Nanobody substitutions against a single-stranded DNA-binding protein

The target was the single-stranded DNA-binding protein from Thermotogaceae: MPYFNRVILVGRITRDPETRYTTSGRMVATFNLAVNRPPRPDAEEVTDFIRIVTFGKLAEFAKMYLKKGQLILVEGELRLQRWQARDGTTRTTAEIWARDIRFLERKSVSETVEPEFEEEEETEFAESESQIENSDEDIFDDFWRESENPDEPPF

The starting nanobody, numbered sequentially like the target, was: QVKLQESGGGLVQPGGSLRLSCASSVPVSRANHMGWYRQAPGKQRELVAGIIFTGITKYADSVKGRFTISRDDAKNTVFLQMNSLTTEDTAVYYCNANFYEGGGRRDYWGQGTQVTVSS

Folding the sequences together gives this model.
Amino acid sequence: MPYFNRVILVGRITRDPETRYTTSGRMVATFNLAVNRPPRPDAEEVTDFIRIVTFGKLAEFAKMYLKKGQLILVEGELRLQRWQARDGTTRTTAEIWARDIRFLERKSVSETVEPEFEEEEETEFAESESQIENSDEDIFDDFWRESENPDEPPF
Amino acid sequence: QVKLQESGGGLVQPGGSLRLSCASSVPVSRANHMGWYRQAPGKQRELVAGIIFTGITKYADSVKGRFTISRDDAKNTVFLQMNSLTTEDTAVYYCNANFYEGGGRRDYWGQGTQVTVSS
């Protein structure tokens, strides 16, 4: 049976990646990507916030190198989860399970340069992105999901 | 194949306290979130308290200030401290945990423990 599932996104990381592990101990790193829609003359700018999930070696890369405000390209697979909220509405949660991540900006890079890691306050663009914040309640709701069928017995 | 086992339920008088425990066969630090739900006879199951992997908690309005959820990674256990209990707290309490696995996120449930608040 033929199949194909690929999503390609360009956007900025909204927070440093969060790290956890699968039940078997494989590293997982997650972050949200702010993806702008094309500007329209008479409308406010729209930004979509899309959850990116990485596993294994890519998760190690994300933990080590990805930071809030960076502009990246993400290629991955779309994973949809549907669940019913307590009010009876069906909600769909989307995640992009990343396969590849590429930086699209460089401050200054020379492969032979020994970078003294100095926290540059920012690239100009990265500094403006550092003002994206979430409340604790928003963070909780980002990661919390009720059972798919809350009226079903737990077994 | 995660297993969750609740303990600490029982009979208690109004105004009393109980501490529920939920032991996990997989480190609780690996859960995306864990929580306590309750279901009284003839009612829908409801979230009582939740904790996500960062430690942020959320409570149902009916239990705020009386109940406290906590996670002890060393004991591999999640607790629900229940104070100032009333008869409206009578229910079966279920532990829930959500994990990443190879095929996606998965919810796991314990068997439930009865809490009865009566004179």

All structures and outcomes here were computed, and none was confirmed by experiment.

1. With leucine in place of the binder's Gly102 and Gly103 and phenylalanine in place of Arg105, all in CDR3, predicted binding weakened. Arg105 had formed a salt bridge with target Glu95, although it also lay near the like charges of target Arg51 and Arg145. The variant could not be placed reliably, so its contacts were unknown.

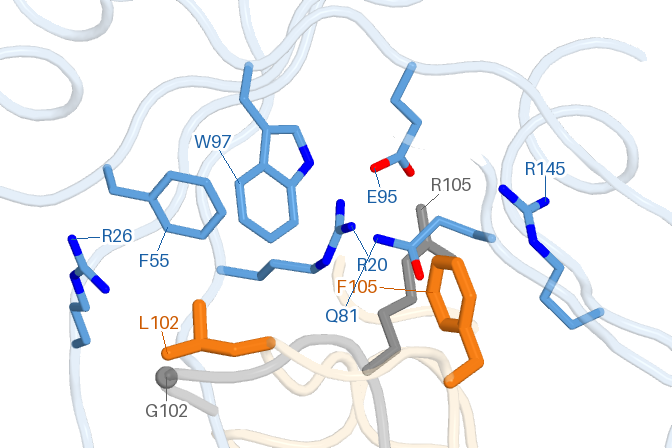
Phenylalanine at 105 and leucine at 102 are shown with target Glu95, Trp97 and Arg145, with old side chains gray, new ones orange and target residues blue. In every panel, a dashed line is a polar contact in that particular model; the text follows the consensus of the predictions, so the two can differ.

2. The predicted effect of asparagine in place of Gly104 and lysine in place of Arg105 was detrimental. Lysine kept both the salt bridge to target Glu95 and the unfavorable proximity to Arg51, while its packing moved from Arg145 to Gln81. Binder Tyr94 and Tyr100 lost contact with target Pro154 and Arg20, respectively, which may have contributed.

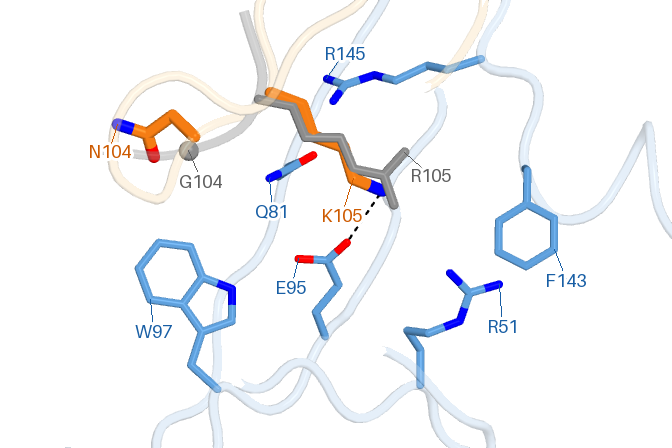
Lysine at 105 and asparagine at 104 are shown with target Arg51, Gln81 and Glu95.

3. In the prediction, arginine in place of Ile52 in CDR2 and aspartate in place of Glu101 in CDR3 appeared roughly neutral. Position 52 exchanged hydrophobic packing against target Ile139, Phe140 and Phe143 for a salt bridge with Glu18, and the shorter aspartate only grazed target Thr23. The binder shifted, and gains and losses may have cancelled. The starting design remained the baseline.

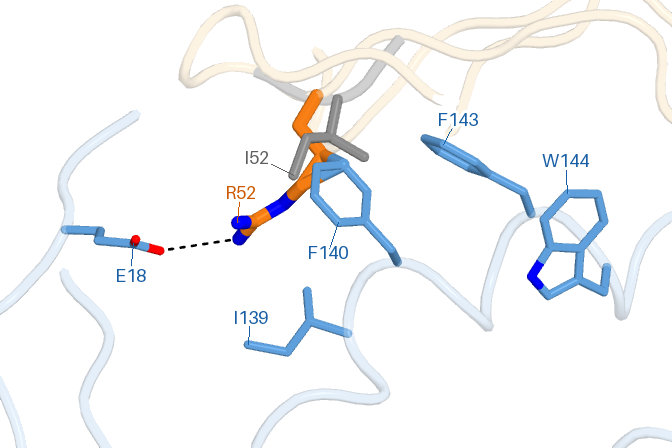
Arginine at 52 is shown with target Glu18, Ile139, Phe140 and Phe143.

4. The computed verdict on lysine in place of His33, valine in place of Ile56, aspartate in place of Gly103 and serine in place of Arg105 was improved binding. In a shifted pose, Lys33 in CDR1 hydrogen-bonded to the backbone of target Gln84 and Phe143. Ser105 gave up the salt bridge but hydrogen-bonded to target Gln81, while Val56 no longer reached target Ile139. Relief of charge repulsion at 105 plausibly helped, though no substitution was tested alone. All four entered the baseline.

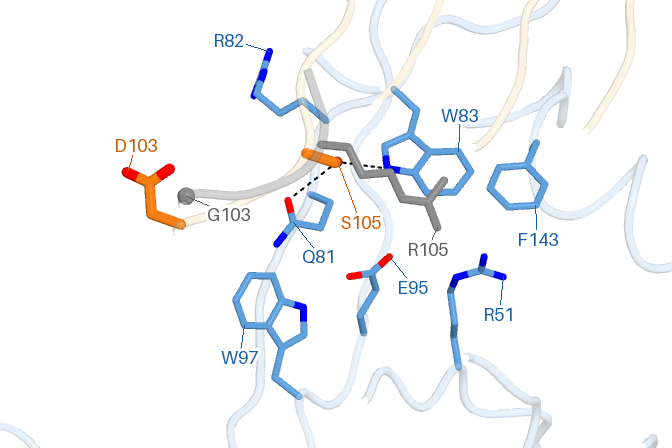
Serine at 105 and aspartate at 103 are shown with target Arg51, Gln81, Glu95 and Trp97.

5. As a result of arginine in place of Met34, proline in place of Gly50 and leucine in place of Phe99, predicted affinity decreased sharply. No dependable pose emerged. Phe99 had rested against target Thr23, while the other two had scarcely met the target. Position 34 usually faces a nanobody's core, so a charge there, or proline in a neighboring strand, may have disturbed the fold.

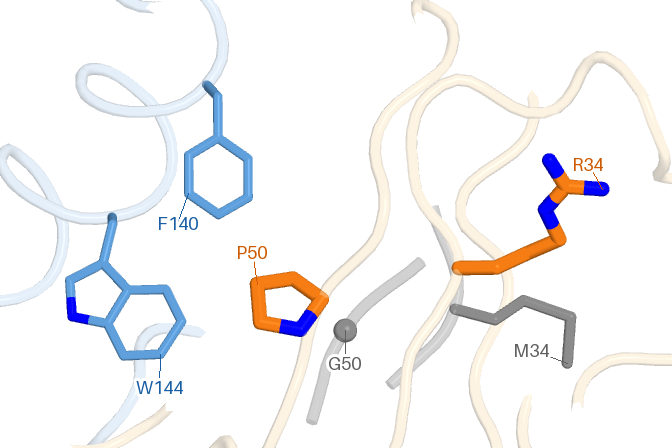
Proline at 50 and arginine at 34 are shown with target Phe140 and Trp144.

6. With tyrosine in place of Arg30 in CDR1 and tryptophan in place of Phe99 in CDR3, modelled binding improved. Tyr30 still packed against target Tyr21 but lacked arginine's hydrogen bond to the Thr23 backbone. Trp99 kept the contact with target Thr23, and binder Asn32 gained packing against target Arg20. Broader aromatic surfaces may have fitted this stretch better. Both substitutions were carried forward.

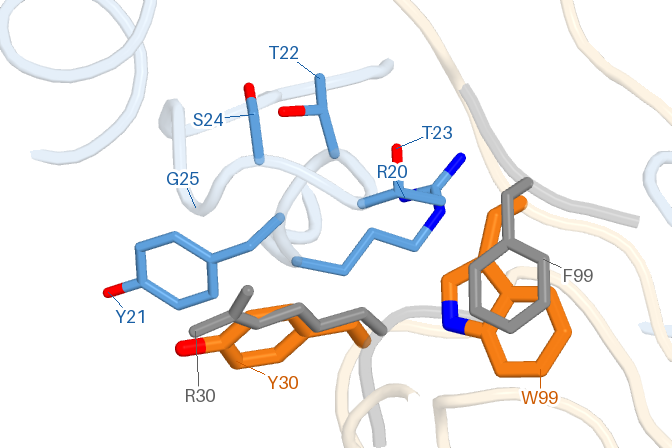
Tyrosine at 30 and tryptophan at 99 are shown with target Tyr21 and Thr23.

7. The computed effect of histidine in place of Tyr30, valine in place of Ile51, and leucine in place of both Ile52 and Asp107 was strongly detrimental. His30 still met target Tyr21, and Leu52 stayed against target Ile139 and Phe140, exchanging Trp144 for Phe143. Positions 51 and 107 remained peripheral. These modest contact changes did not explain so large a loss.

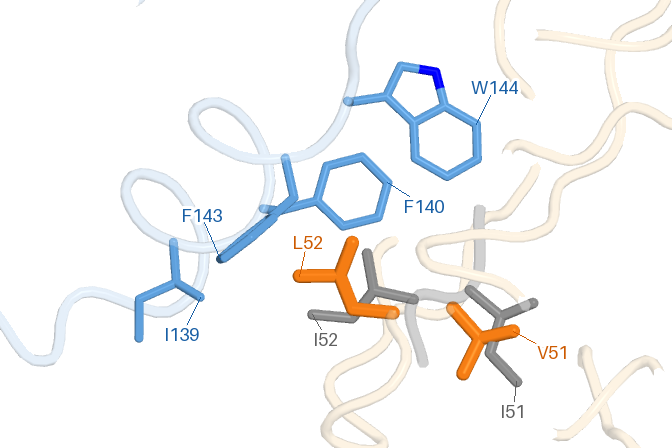
Leucine at 52 and valine at 51 are shown with target Ile139, Phe140, Phe143 and Trp144.

8. As modelled, tryptophan in place of Gly35, histidine in place of Tyr100 and alanine in place of Gly104 appeared to compromise binding severely. Tyr100 in CDR3 had nestled against target Val28, Val53 and Phe55 and hydrogen-bonded to Glu95. The smaller, more polar histidine may have filled that site poorly, or tryptophan may have crowded position 35. Without a trustworthy pose, both remained conjecture.

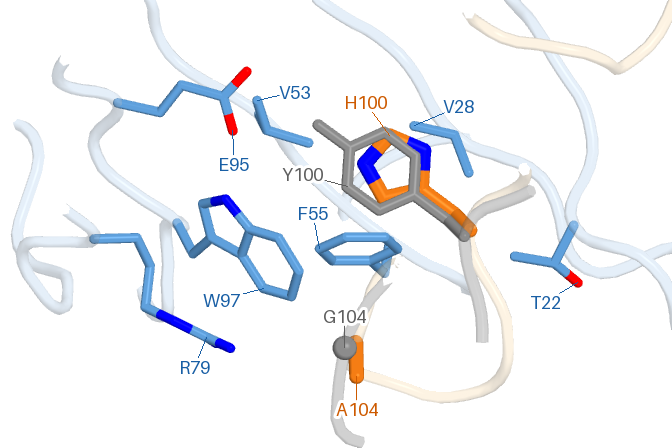
Histidine at 100 and alanine at 104 are shown with target Val28, Val53, Phe55 and Glu95.

9. The predicted verdict on arginine in place of Tyr30, isoleucine in place of Val56, phenylalanine in place of Trp99 and threonine in place of Gly104 was reduced binding. Yet Arg30 regained its hydrogen bond to target Thr23, Ile56 reached target Ile139 again, and Thr104 hydrogen-bonded to target Gln81. Added contacts thus did not guarantee improvement. Undoing the aromatic pair from variant 6 was a plausible cause.

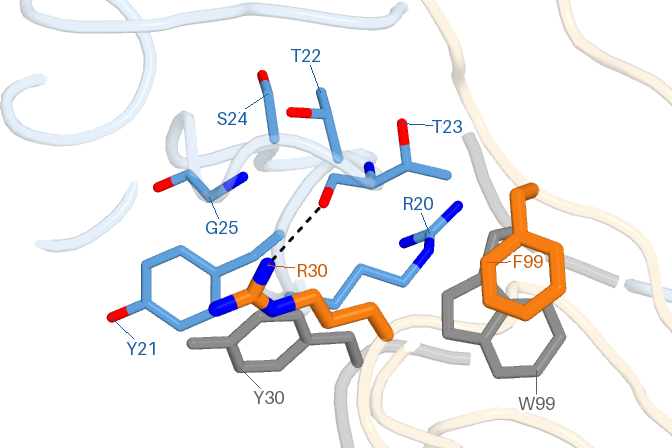
Arginine at 30 and phenylalanine at 99 are shown with target Tyr21 and Thr23.

10. As a result of proline in place of both Phe53 and Asp107, expected affinity fell steeply, and the binder's placement became uncertain. Phe53 in CDR2 had lain against target Glu18, Arg20 and Phe143, linking two segments far apart in sequence. Proline removes that ring and restricts the backbone, so lost packing or distortion of either loop could have been responsible.

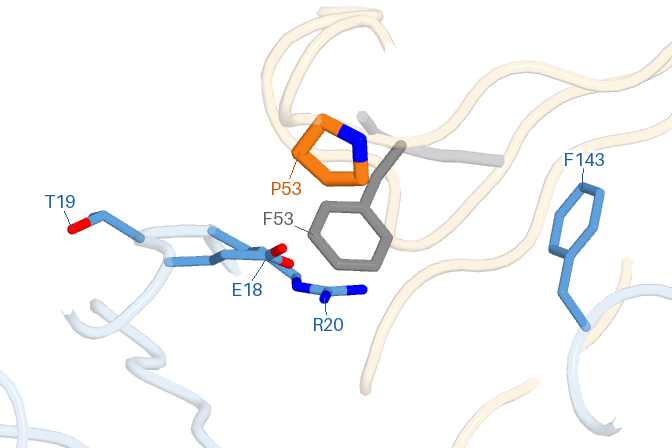
Proline at 53 is shown with target Glu18, Arg20 and Phe143.

11. With proline in place of Tyr30, valine in place of Ile52, tryptophan in place of Phe53 and serine in place of Asp107, predicted binding weakened greatly. The first three had packed against target residues including Tyr21, Phe140 and Arg20, respectively. Reshaping them together may have spoiled the fit, but there was no reliable complex to inspect.

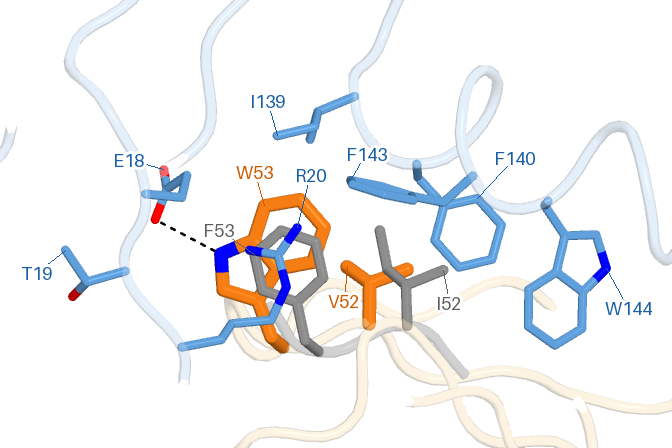
Tryptophan at 53 and valine at 52 are shown with target Arg20, Ile139, Phe140 and Phe143.

12. The modelled effect of arginine in place of Lys33, isoleucine in place of Val56 and valine in place of Ser105 was favorable. In the baseline, Lys33 had packed against target Phe143 and Trp144. Arg33 met target Trp83 and Trp144 and hydrogen-bonded to the backbone of Gln84 and Phe143, roles suited to its flat guanidinium group. Val105 kept the backbone hydrogen bond to target Gln81 and added packing against Gln81 and Trp83, while Ile56 recovered target Ile139. Better coverage of nonpolar surface probably contributed, and all three joined the baseline.

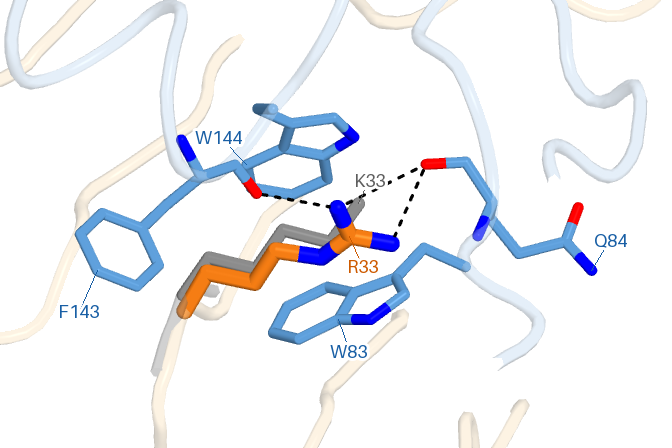
Arginine at 33 is shown with target Trp83, Gln84, Phe143 and Trp144.

13. In the prediction, asparagine in place of Tyr30, tryptophan in place of Tyr100 and leucine in place of Gly104 appeared to impair binding greatly. Trp100 kept much of the hydrophobic packing but lost the hydrogen bond to target Glu95. The pose shifted, and binder Asn32 and Arg33 parted from target Trp83. These losses may have outweighed the new hydrogen bond from Asn30 to the backbone of target Tyr21. Leu104 found no consistent partner.

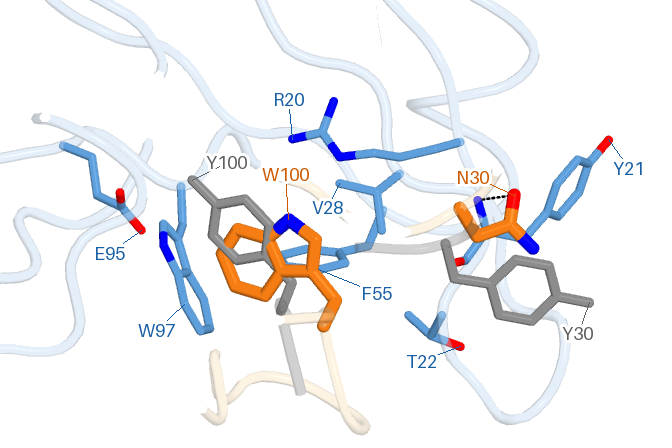
Tryptophan at 100 and asparagine at 30 are shown with target Tyr21, Phe55, Glu95 and Trp97.

14. The computed verdict on isoleucine in place of Phe53, glutamine in place of Tyr100 and lysine in place of Gly104 was greatly reduced binding. No credible pose was obtained. A likely reason was the simultaneous removal of two well-packed rings, one beside target Arg20 and the other beside target Phe55, although lysine could also have interfered.

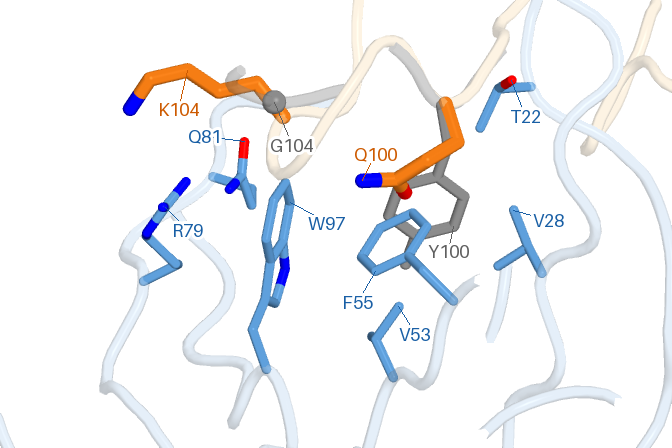
Glutamine at 100 and lysine at 104, laid onto the baseline's pose, are shown with target Phe55, Arg79, Gln81 and Trp97.

15. As a result of serine in place of Ile51, methionine in place of Phe53 and histidine in place of Asn96, predicted affinity dropped sharply. Met53 retained target Glu18 and Arg20 but lost Phe143, which binder Ile52 picked up. Positions 51 and 96 had little target contact before or after. The contacts hardly accounted for the drop, which may have reflected poorer internal support for the loops.

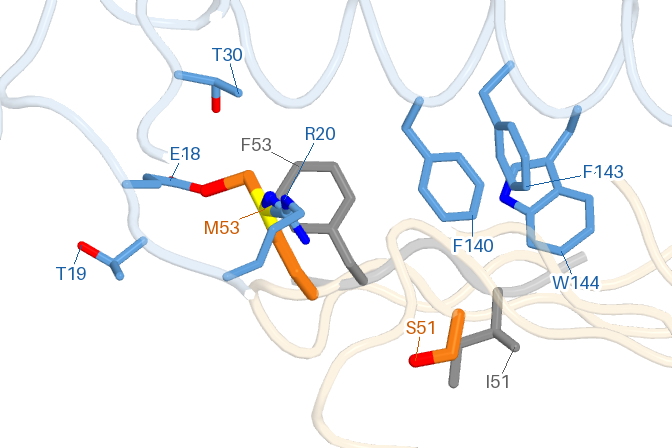
Methionine at 53 and serine at 51 are shown with target Glu18, Arg20 and Phe143.

16. With serine in place of Tyr30, tryptophan in place of Ile56, leucine in place of Tyr100 and asparagine in place of Asp107, modelled binding became far weaker. The pose was unresolved. Leucine could not supply tyrosine's hydrogen bond to target Glu95, and tryptophan may have been too bulky where Ile56 had met target Asp136, Ile139 and Phe140.

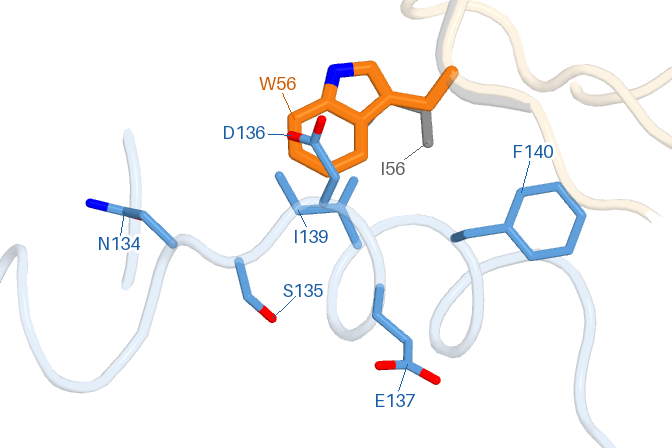
Tryptophan at 56, laid onto the baseline's pose, is shown with target Asp136, Ile139 and Phe140.

17. The predicted effect of tyrosine in place of Arg33 and methionine in place of Tyr100 was strongly detrimental, and the binder had no well-defined placement. Both original residues had combined packing with hydrogen bonds, Arg33 to the target backbone and Tyr100 to target Glu95. The replacements offered bulk but probably could not reproduce that pairing.

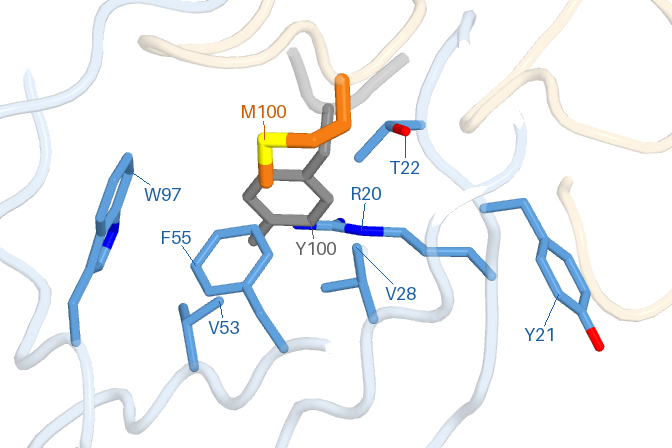
Methionine at 100 is shown with target Val28, Val53, Phe55 and Trp97.

The best design was variant 12, predicted to bind far better than the start: QVKLQESGGGLVQPGGSLRLSCASSVPVSYANRMGWYRQAPGKQRELVAGIIFTGITKYADSVKGRFTISRDDAKNTVFLQMNSLTTEDTAVYYCNANWYEGDGVRDYWGQGTQVTVSS

It differed from the starting nanobody by Tyr30, Arg33, Trp99, Asp103 and Val105.

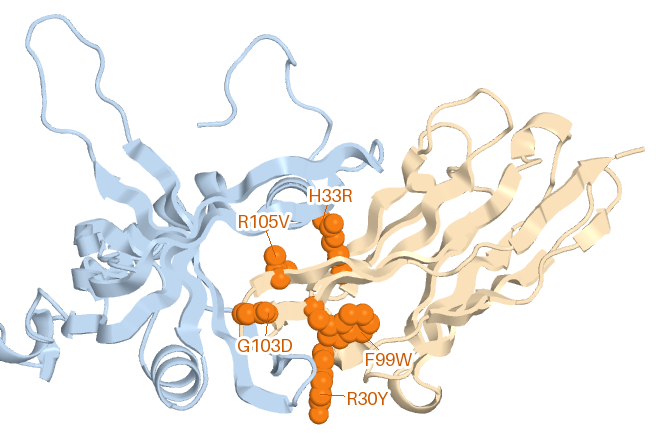
The whole final complex is shown with the target pale blue, the binder pale orange and the side chains that differ from the start as orange spheres.

Because substitutions always came in groups, preferences at single positions remained inferences. The predictions favored tyrosine at binder position 100, packed against target Val28, Val53, Phe55 and Trp97 and hydrogen-bonded to Glu95. They also favored phenylalanine at 53 against target Glu18, Arg20 and Phe143, and tyrosine at 30 with tryptophan at 99 against target Tyr21 and Thr23. Around target Trp83, they favored arginine at 33, which also reached target Trp144 and the nearby backbone, and a small uncharged residue such as valine at 105. In the best model, isoleucines at 52 and 56 covered Ile139 and Phe140 of the target helix, binder Lys58 paired with target Glu137 and Asp141, and framework Tyr37 and Leu47 met target Arg86 and Trp144. The predictions disfavored every variant that replaced binder Tyr100, Phe53, Gly104 or Asp107, introduced proline, or altered the probably structural positions 34, 35, 50, 51 and 96.